# Notes from an Arginine Edge: A Minibinder Against a LuxR-Type Regulator

## The arginine pair and its surroundings

An arginine stands out at the centre of this site. A second arginine sits two residues before it, and acidic side chains of the binder gather around the pair. The target is the LuxR C-terminal-related transcriptional regulator from Kitasatospora, possibly one domain of it; proteins of this family typically bind DNA through a helix-turn-helix. Structures and outcomes alike are computed here: each outcome is a predicted shift in binding, and nothing has been measured.

Target sequence: MDVTEPAVASRELTDHERRILRHVAAGGTNPAIAQHLYLSVDTVKSTLHSACQKLGARNRAHAVALAAQWGFITLDHVVPVLRL

Starting minibinder, 63 residues: MSESEFSEEQKERQQYLIALMQIVMIIRRRAAGGGSLSPRLRRILDRAERILDKYDKEFDEDE

This is the structural model for those sequences.
């Protein structure tokens, strides 16, 4: 097994949670994600809340970073390159 | 029908916020490996996270 277990009690993100987190990583606001996925804003908010609780995340940037760290989503850029 | 729901400006801002969060996580992880954070470094990281929290709320209210 090459996947590291999450630090908070074993949490698996649903496919729905992963999908929404990928859109958050792409810069989507809650209304924009809701419109794109044909969901209510409340559904997007509750799904993000559930994902944050599972990851132990404080905010959406933290949730994205943790999800990427644990392999639940892929960031196909660029964090190693800081543009200064 | 528009496919560009996420502006390039929002995308770039989000990438910077994610990078900032990853830097915070790396520093906290390395400090845990070598002991506790100094009080000064802890305050700096706490401030960075408060900034991240502030911008996170803007995404909720952006529209």
């Amino acid at each position: 097994m090459d996947v590291t277990e999450p630090a908070v009690a074993s949490r698996e993100l649903t496919d729905h949670e992963r999908r929404i987190l990928r859109h958050v990583a792409a810069g989507g606001t809650n209304p924009a994600i809701a419109q794109h996925l044909y969901l209510s804003v409340d559904t997007v908010k509750s799904t993000l809340h559930s994902a944050c609780q599972k990851l132990g995340a404080r905010n959406r940037a933290h949730a994205v970073a943790l999800a990427a760290q644990w392999g639940f989503i892929t960031l196909d850029h660029v964090v190693p390159v800081l543009r200064l | 029908m528009s496919e560009s729901e996420f502006s390039e400006e929002q995308k770039e801002r989000q990438q910077y916020l994610i990078a900032l969060m990853q830097i915070v996580m790396i520093i906290r992880r390395r400090a845990a490996g070598g002991g506790s954070l100094s009080p000064r470094l802890r305050r700096i990281l706490d401030r960075a996270e408060r900034i991240l929290d502030k911008y996170d709320k803007e995404f909720d209210e952006d529209e």

The central arginine is the target's Arg60, and its partner is Arg58. In the starting model, helix 2 of the binder faces both: Asp53 forms a salt bridge with Arg58, while Asp56 and Asp60 do the same with Arg60. Helix 1 crosses a less polar surface, where Ile18 meets Ala25 and Val64, and Met25 meets His62, Ala65 and Leu66. In the loop before helix 1, Phe6 lies beside Gly27 and Gly28.

All substitutions are in the binder, so p.Phe6Leu means that its Phe6 becomes leucine. Each trial modifies the parent, the best design so far, beginning with the starting design.

## The glycine turn and the Arg60 edge

Trial 1 combines p.Phe6Leu in the N-terminal loop, p.Lys11Leu in helix 1 and p.Asp62Ser in the C-terminal loop. Together they are predicted to be harmful, and the parent stays. Phe6 touches the target's His23, Ala26, Gly27, Gly28 and Ala32, but Leu6 keeps only the two glycines. Leu11 rests on Ala26, which Lys11 merely grazed. Ser62 trades Asp62's contact with Thr29 for a marginal one with Pro31. The smaller, non-aromatic Leu6 probably covers less surface, though the trial cannot separate the three changes.

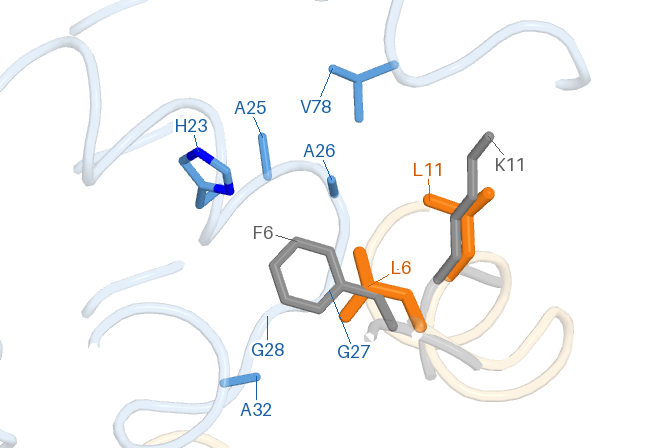
Close-up of p.Phe6Leu and p.Lys11Leu, old side chains gray, new ones orange and target residues blue, including His23, Ala26, Gly27 and Gly28. Dashes in these pictures mark polar contacts in a single prediction; only those that persist from model to model count as bonds in the text.

Trial 2 brings together p.Met25Thr in helix 1 and p.Glu49Asp and p.Asp56Glu in helix 2. The predicted effect is severely harmful, so the parent is kept. In that parent, Met25 lies against the target's His62, Ala65 and Leu66, and Glu49 touches Arg58. Asp56 has a salt bridge with Arg60 and a side-chain hydrogen bond to its backbone. The model no longer settles on a dependable placement for the binder, so no new contacts can be read. Threonine's smaller, more polar side chain may cost nonpolar contact, but no single change can be blamed.

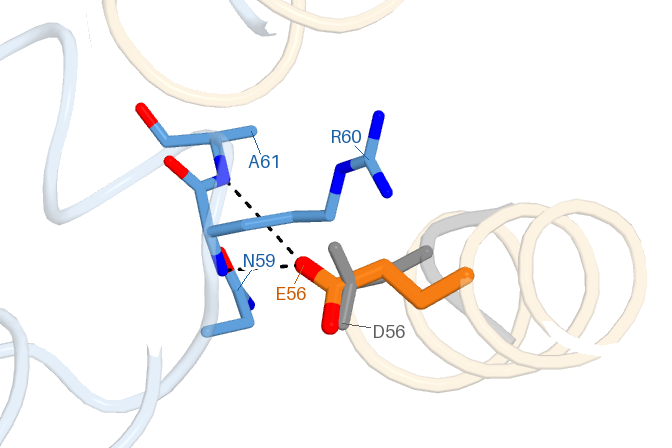
Close-up of p.Asp56Glu with the target's Asn59, Arg60 and Ala61.

## The His62 face and the binder's tail

Trial 3 makes one substitution in helix 1, p.Met21Thr. It is predicted to be harmless, and the parent is retained. Met21 touches the target's Ala61 and His62; Thr21 keeps His62 alone. Nearby, Gln14 now reaches Val24 and Ile18 reaches Ala61, which may compensate for the smaller side chain.

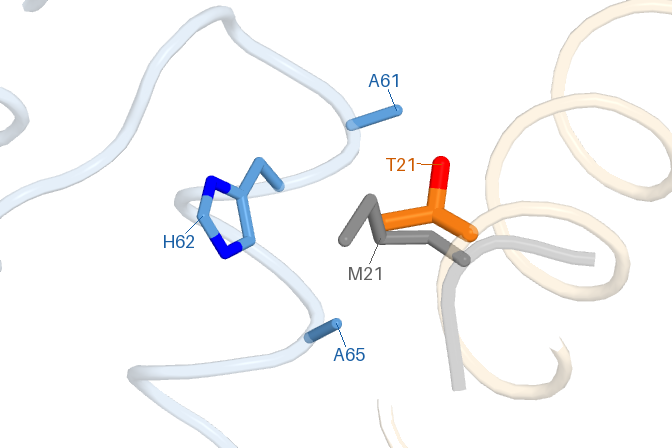
Close-up of p.Met21Thr with the target's Ala61, His62 and Ala65.

Trial 4 joins p.Lys11Ile and p.Ile23Phe, both in helix 1, with p.Glu63Leu at the C-terminal end. As a set they are predicted to be harmful; the parent does not change. Ile11 only grazes the target's Ala26, much as Lys11 grazed Ala26 and Gly27. Phe23 gains a firmer contact with Leu82. Leu63 loses Glu63's hold on Pro31, although the neighbouring Asp62 takes up that contact. These mixed changes do not explain the result.

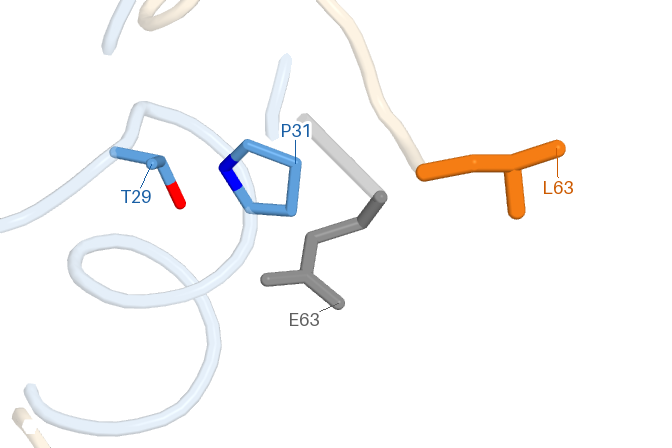
Close-up of p.Glu63Leu with the target's Thr29 and Pro31.

Trial 5 consists of p.Asp62Ala in the C-terminal loop. The model expects it to be harmless, and the parent remains in place. Asp62 touches the target's Thr29, whereas Ala62 makes only slight contact with Lys45. The small, uncharged alanine gives up that interaction at little predicted cost, so the contact probably contributes little.

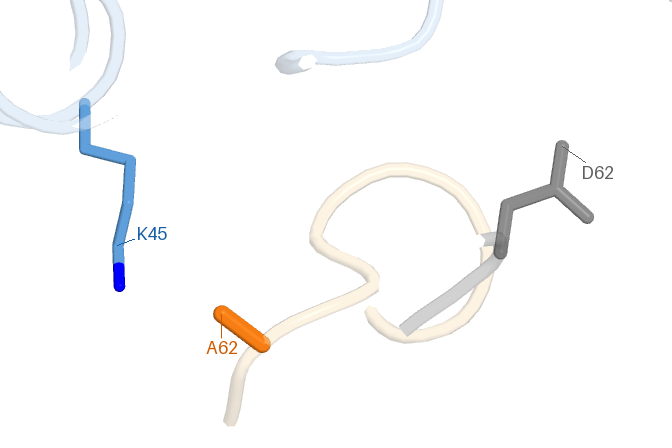
Close-up of p.Asp62Ala, with the old binder laid onto the new pose and the target's Lys45 drawn.

## The Val24 stretch and the Val64 surface

Trial 6 introduces p.Gln14Arg in helix 1. This, too, is predicted to be harmless, and the parent carries on. Gln14 uses its side chain to hydrogen-bond to the backbone of the target's Val24, and it touches Ala25 and Gly27. Arg14 keeps all of this, touches Val24 as well and adds a side-chain hydrogen bond to the backbone of Gly28. Arginine is polar enough to preserve the original bond, which may be why nothing is lost, yet the extra bond brings no predicted gain.

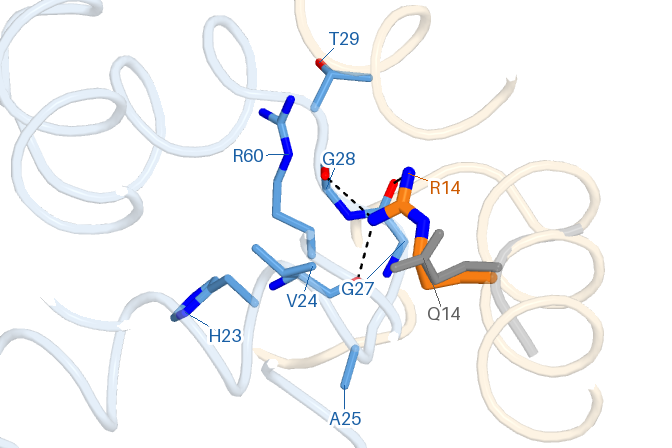
Close-up of p.Gln14Arg with target residues including Val24, Ala25, Gly27 and Gly28.

Trial 7 replaces a nonpolar residue of helix 1 through p.Ile18Ser. Here the substitution is predicted to be severely harmful, and the parent stands. Ile18 rests on the target's Ala25 and Val64; with Ser18, the binder has no reliable modelled position. Serine is small and polar, so it is probably a poor replacement on this nonpolar surface.

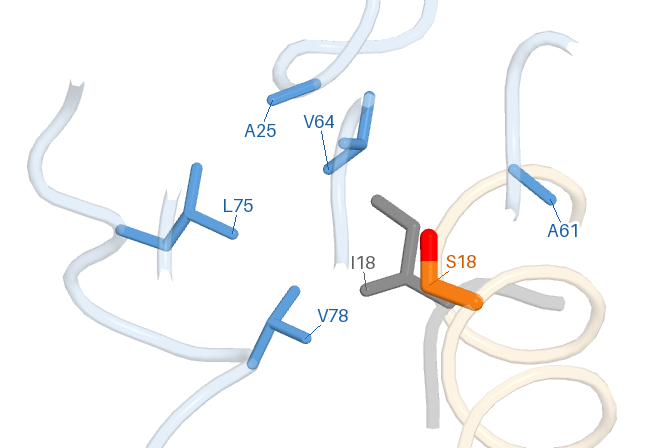
Close-up of p.Ile18Ser with target residues including Ala25, Ala61 and Val64.

Trial 8 returns to helix 1 with p.Met21Gln. Its predicted effect is harmless, leaving the parent as it was. Gln21 touches the target's His62 and Ala65, where Met21 touched Ala61 and His62. Met25 loses its own contact with His62. Glutamine is similar in size to methionine, which may let it maintain a comparable amount of contact.

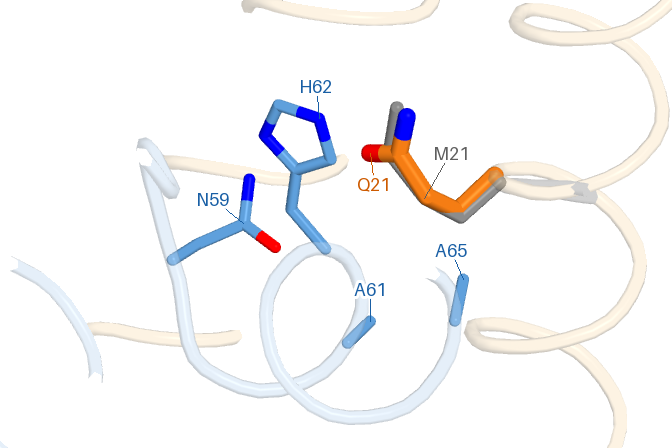
Close-up of p.Met21Gln with the target's Asn59, Ala61, His62 and Ala65.

## Helix 2 against Arg58 and Arg60

Trial 9 pairs p.Met25Ile in helix 1 with p.Glu49Tyr and p.Asp53Ser in helix 2. The combination is predicted to be severely harmful, and the parent is not replaced. Before the change, Met25 covers the target's His62, Ala65 and Leu66, Glu49 touches Arg58, and Asp53 has a salt bridge with Arg58 and a hydrogen bond to Asn59. Afterwards the binder's position is too uncertain to interpret. Serine cannot supply aspartate's negative charge, a possible cost beside Arg58, but the trial does not isolate it.

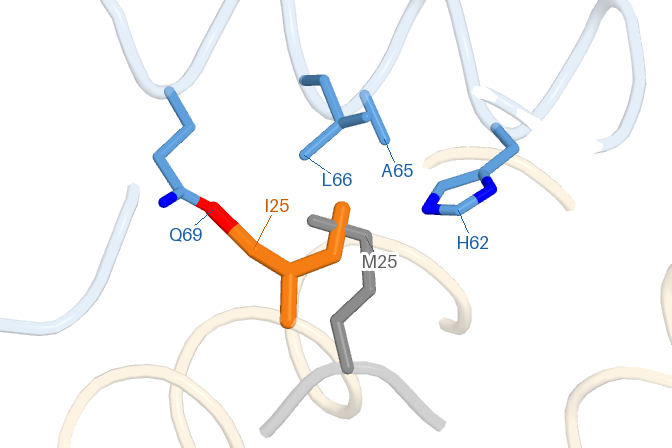
Close-up of p.Met25Ile with the target's His62, Ala65, Leu66 and Gln69.

Trial 10 unites p.Glu5Gln in the N-terminal loop, p.Gln14His in helix 1 and p.Asp53Val in helix 2. Predicted to be harmful as a group, they leave the parent standing. Gln5 loses Glu5's hydrogen bond and contact with the target's His36. His14 retains the side-chain bond to Val24's backbone. Val53 only skims Asn59, without Asp53's salt bridge to Arg58. Elsewhere, Asp56 loses its salt bridge with Arg60, while Ile18 gains Ala61. Uncharged valine cannot pair with Arg58, which may account for part of the harm.

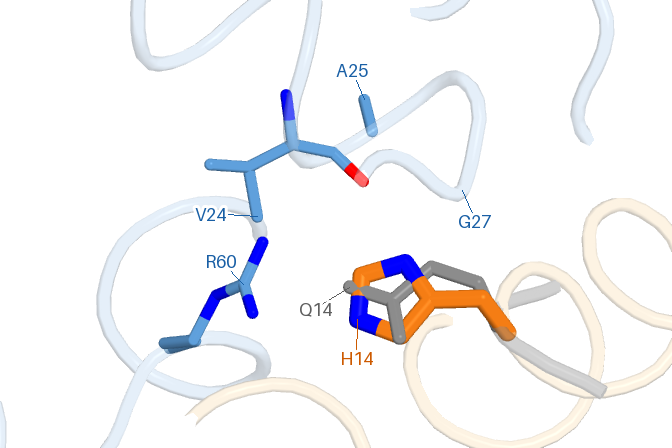
Close-up of p.Gln14His with the target's Val24, Ala25, Gly27 and Arg60.

Trial 11 has a single substitution in helix 2, p.Asp56Leu. By itself it is predicted to be severely harmful, and the parent holds. Asp56 touches the target's Asn59 and Arg60, forms a salt bridge with Arg60 and hydrogen-bonds through its side chain to that residue's backbone. With Leu56, no trustworthy pose emerges. Leucine can provide neither the charge nor the hydrogen bond, a likely reason for the size of the effect.

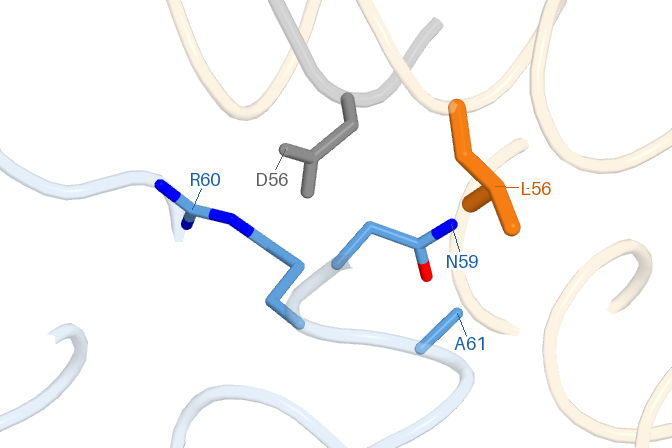
Close-up of p.Asp56Leu with the target's Asn59, Arg60 and Ala61.

## His36 and the Val24–Ala61 surface

Trial 12 contains only p.Glu5Gln, in the N-terminal loop. Alone, it is predicted to be harmless; the parent is unchanged. Gln5 makes faint contact with the target's His23 and His36 in place of Glu5's hydrogen bond and closer contact with His36. Asp62 also lets go of Thr29. The bond to His36 therefore seems to contribute little, and p.Glu5Gln alone is unlikely to account for the harm in trial 10.

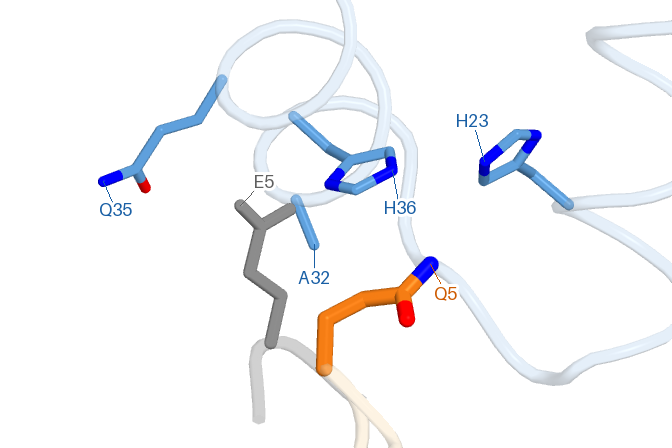
Close-up of p.Glu5Gln with the target's His23, Ala32, Gln35 and His36.

Trial 13 applies p.Gln14Met in helix 1. The substitution is predicted to be strongly helpful, and the result becomes the new parent. Met14 gives up the side-chain hydrogen bond to Val24's backbone but touches the target's Val24, Ala25, Arg60 and Ala61. Around it, Lys11 settles on Ala26, Ile18 reaches Ala61, and Asp56 adds a side-chain hydrogen bond to Ala61's backbone; Met21 loses Ala61. A nonpolar side chain probably suits the valine and alanines here better than a polar one.

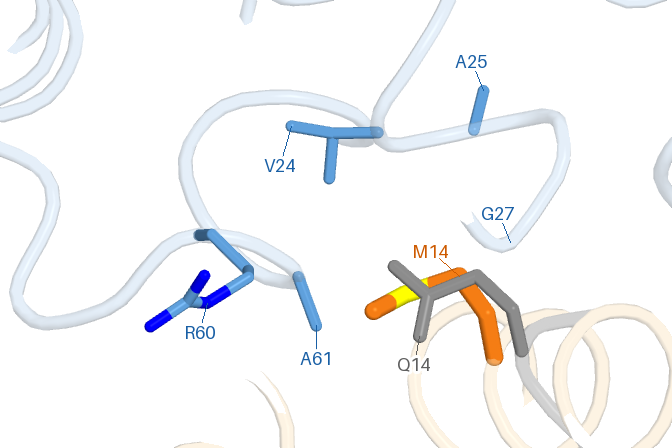
Close-up of p.Gln14Met with the target's Val24, Ala25, Gly27, Arg60 and Ala61.

## From Leu75 across to Thr29

Trial 14, built on the Met14 parent, makes p.Gln22Phe in helix 1. The computed outcome is harmless, so that parent continues. Gln22 barely reaches the target's Ala65 and Val79, whereas Phe22 lies against Ala65 and Leu75. In exchange, Met25 loses His62, Glu49 loses its contact with Arg58, and Asp56 loses the bond to Ala61's backbone. The larger aromatic ring adds local contact, but these losses may cancel its benefit.

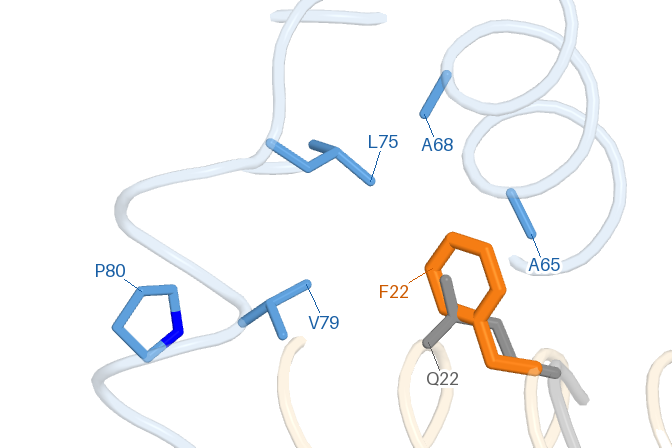
Close-up of p.Gln22Phe with target residues including Ala65, Leu75 and Val79.

Trial 15 alters helix 2 at three positions: p.Glu49Met, p.Phe59Val and p.Asp60Tyr. Collectively they are predicted to be harmless, and the parent persists. Met49 still touches the target's Arg58 but lacks Glu49's salt bridge. Val59 only grazes Thr29, while Phe59 covered Gly27, Thr29 and Arg60 and made backbone hydrogen bonds to Asn30 and Arg60. Tyr60 loses Asp60's salt bridge with Arg60, yet touches Thr29 and Arg60 and forms a backbone-to-backbone bond with Asn30. Its aromatic ring may replace some of the cover lost with Phe59.

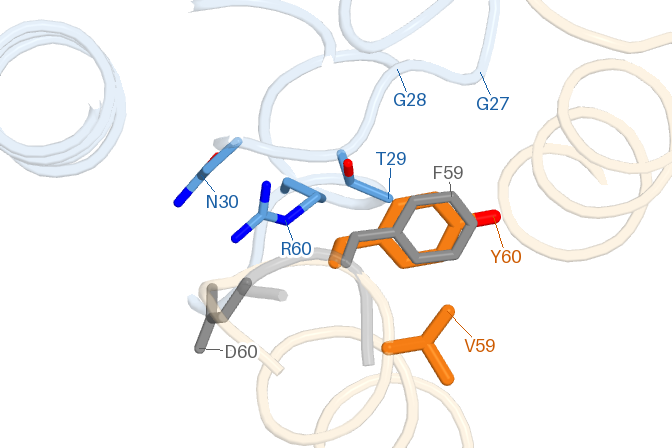
Close-up of p.Asp60Tyr and p.Phe59Val with the target's Gly27, Gly28, Thr29, Asn30 and Arg60.

Trial 16 puts a large aromatic residue into helix 1 through p.Ile18Trp. It is predicted to be severely harmful, and the parent survives. Ile18 touches the target's Ala25, Ala61 and Val64; Trp18 keeps Val64 but shifts to Ala65 and Leu75. Asp56 exchanges its side-chain bond to Ala61's backbone for a bond from its own backbone to Arg60. Tryptophan is much bulkier than isoleucine and probably fits poorly here, even though it still finds nonpolar neighbours.

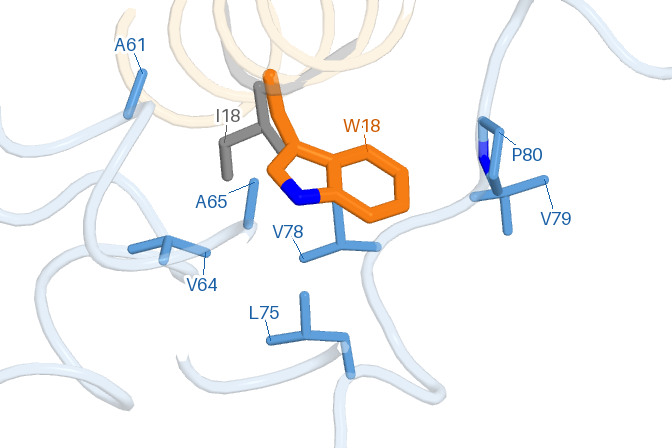
Close-up of p.Ile18Trp with target residues including Ala61, Val64, Ala65 and Leu75.

## The two loops and the ends of the helices

Trial 17 merges p.Phe6Gly in the N-terminal loop with p.Glu49Tyr and p.Asp60Ser in helix 2. The trio is predicted to be harmful, and the parent is kept once more. Gly6 has no lasting contact, whereas Phe6 covers the target's His23, Ala26, Gly27, Gly28, Ala32 and Ile33. Tyr49 still touches Arg58 but has no salt bridge. Ser60 only skims Asn30, Lys45 and Arg60, losing Asp60's salt bridge with Arg60. Glycine has no side chain to replace the aromatic ring, a plausible but unisolated part of the cost.

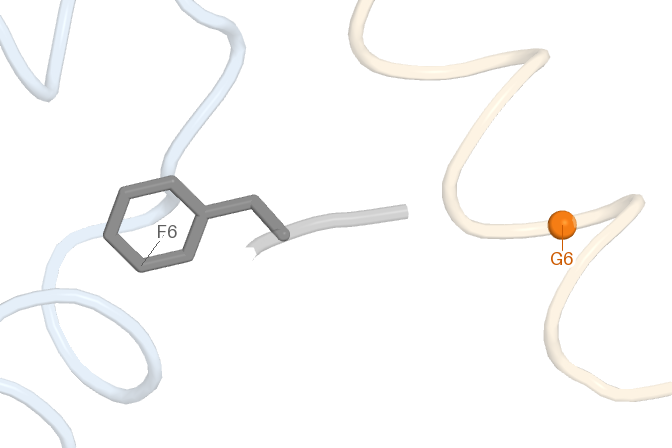
Close-up of p.Phe6Gly, with the old binder laid onto the new pose and no target residue close enough to be drawn.

Trial 18 groups p.Lys11Arg and p.Arg29His in helix 1 with p.Glu63Pro in the C-terminal loop. The group is predicted to be helpful, and it becomes the parent. Arg11 stays on the target's Ala26 and preserves the positive charge of Lys11. His29 loses a faint contact with Gln69, Pro63 gains one with Thr29, and Asp56 adds a bond from its backbone to Arg60. Such small differences do not clearly explain the gain, nor do they show which substitution matters.

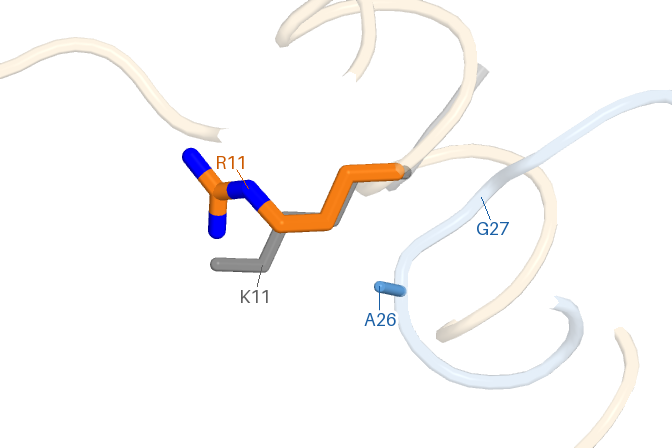
Close-up of p.Lys11Arg with the target's Ala26 and Gly27.

This last parent is the best design overall. It differs from the start by p.Lys11Arg, p.Gln14Met, p.Arg29His and p.Glu63Pro, and it is predicted to bind far better than the starting design.

Best design: MSESEFSEEQRERMQYLIALMQIVMIIRHRAAGGGSLSPRLRRILDRAERILDKYDKEFDEDP

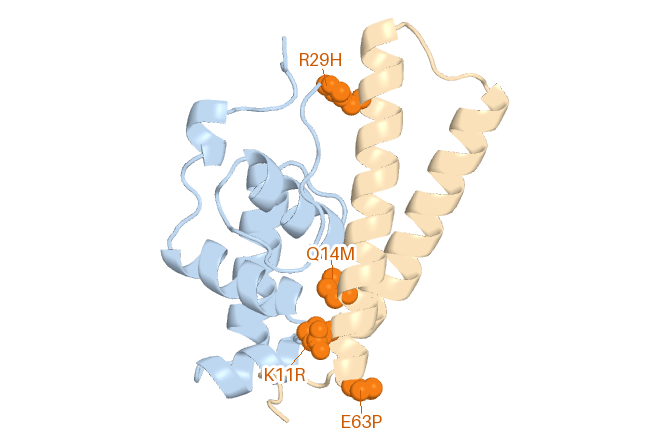
The whole final complex, target pale blue and binder pale orange, with the side chains that differ from the start shown as orange spheres.

## What this target wants from a binder

The predictions favor an acidic anchor at Arg60 and a nonpolar seam beside it. At binder position 56, aspartate has the clearest support: leucine alone is severely harmful, and the longer glutamate appears in a set that fares equally badly. Position 18 favors isoleucine, a mid-sized nonpolar residue, over both small, polar serine and bulky tryptophan. Position 14 favors methionine against the target's Val24, Ala25 and Ala61; arginine is no better than the original glutamine.

Other preferences are less certain because substitutions came together. Phenylalanine at position 6 seems worth keeping around Gly27 and Gly28, since both sets that remove it are harmful. Methionine at 25 and aspartate at 53 also look prudent to retain, though neither has been changed alone. Glu49 and Asp60 seem more negotiable: a set replacing them with methionine and tyrosine, alongside a change at Phe59, is harmless, while other sets that change them are harmful.

Positions 5, 21, 22 and 62 each tolerate at least one single substitution, so they offer room for change but little sign of a gain. The combined benefit at 11, 29 and 63 cannot be assigned to any one residue.

What the predictions advise against is removing the acid facing Arg60, placing a polar or oversized side chain at position 18, or giving up the aromatic cover over the glycine turn. They also caution against counting hydrogen bonds alone: at position 14, better nonpolar contact outweighs a lost one.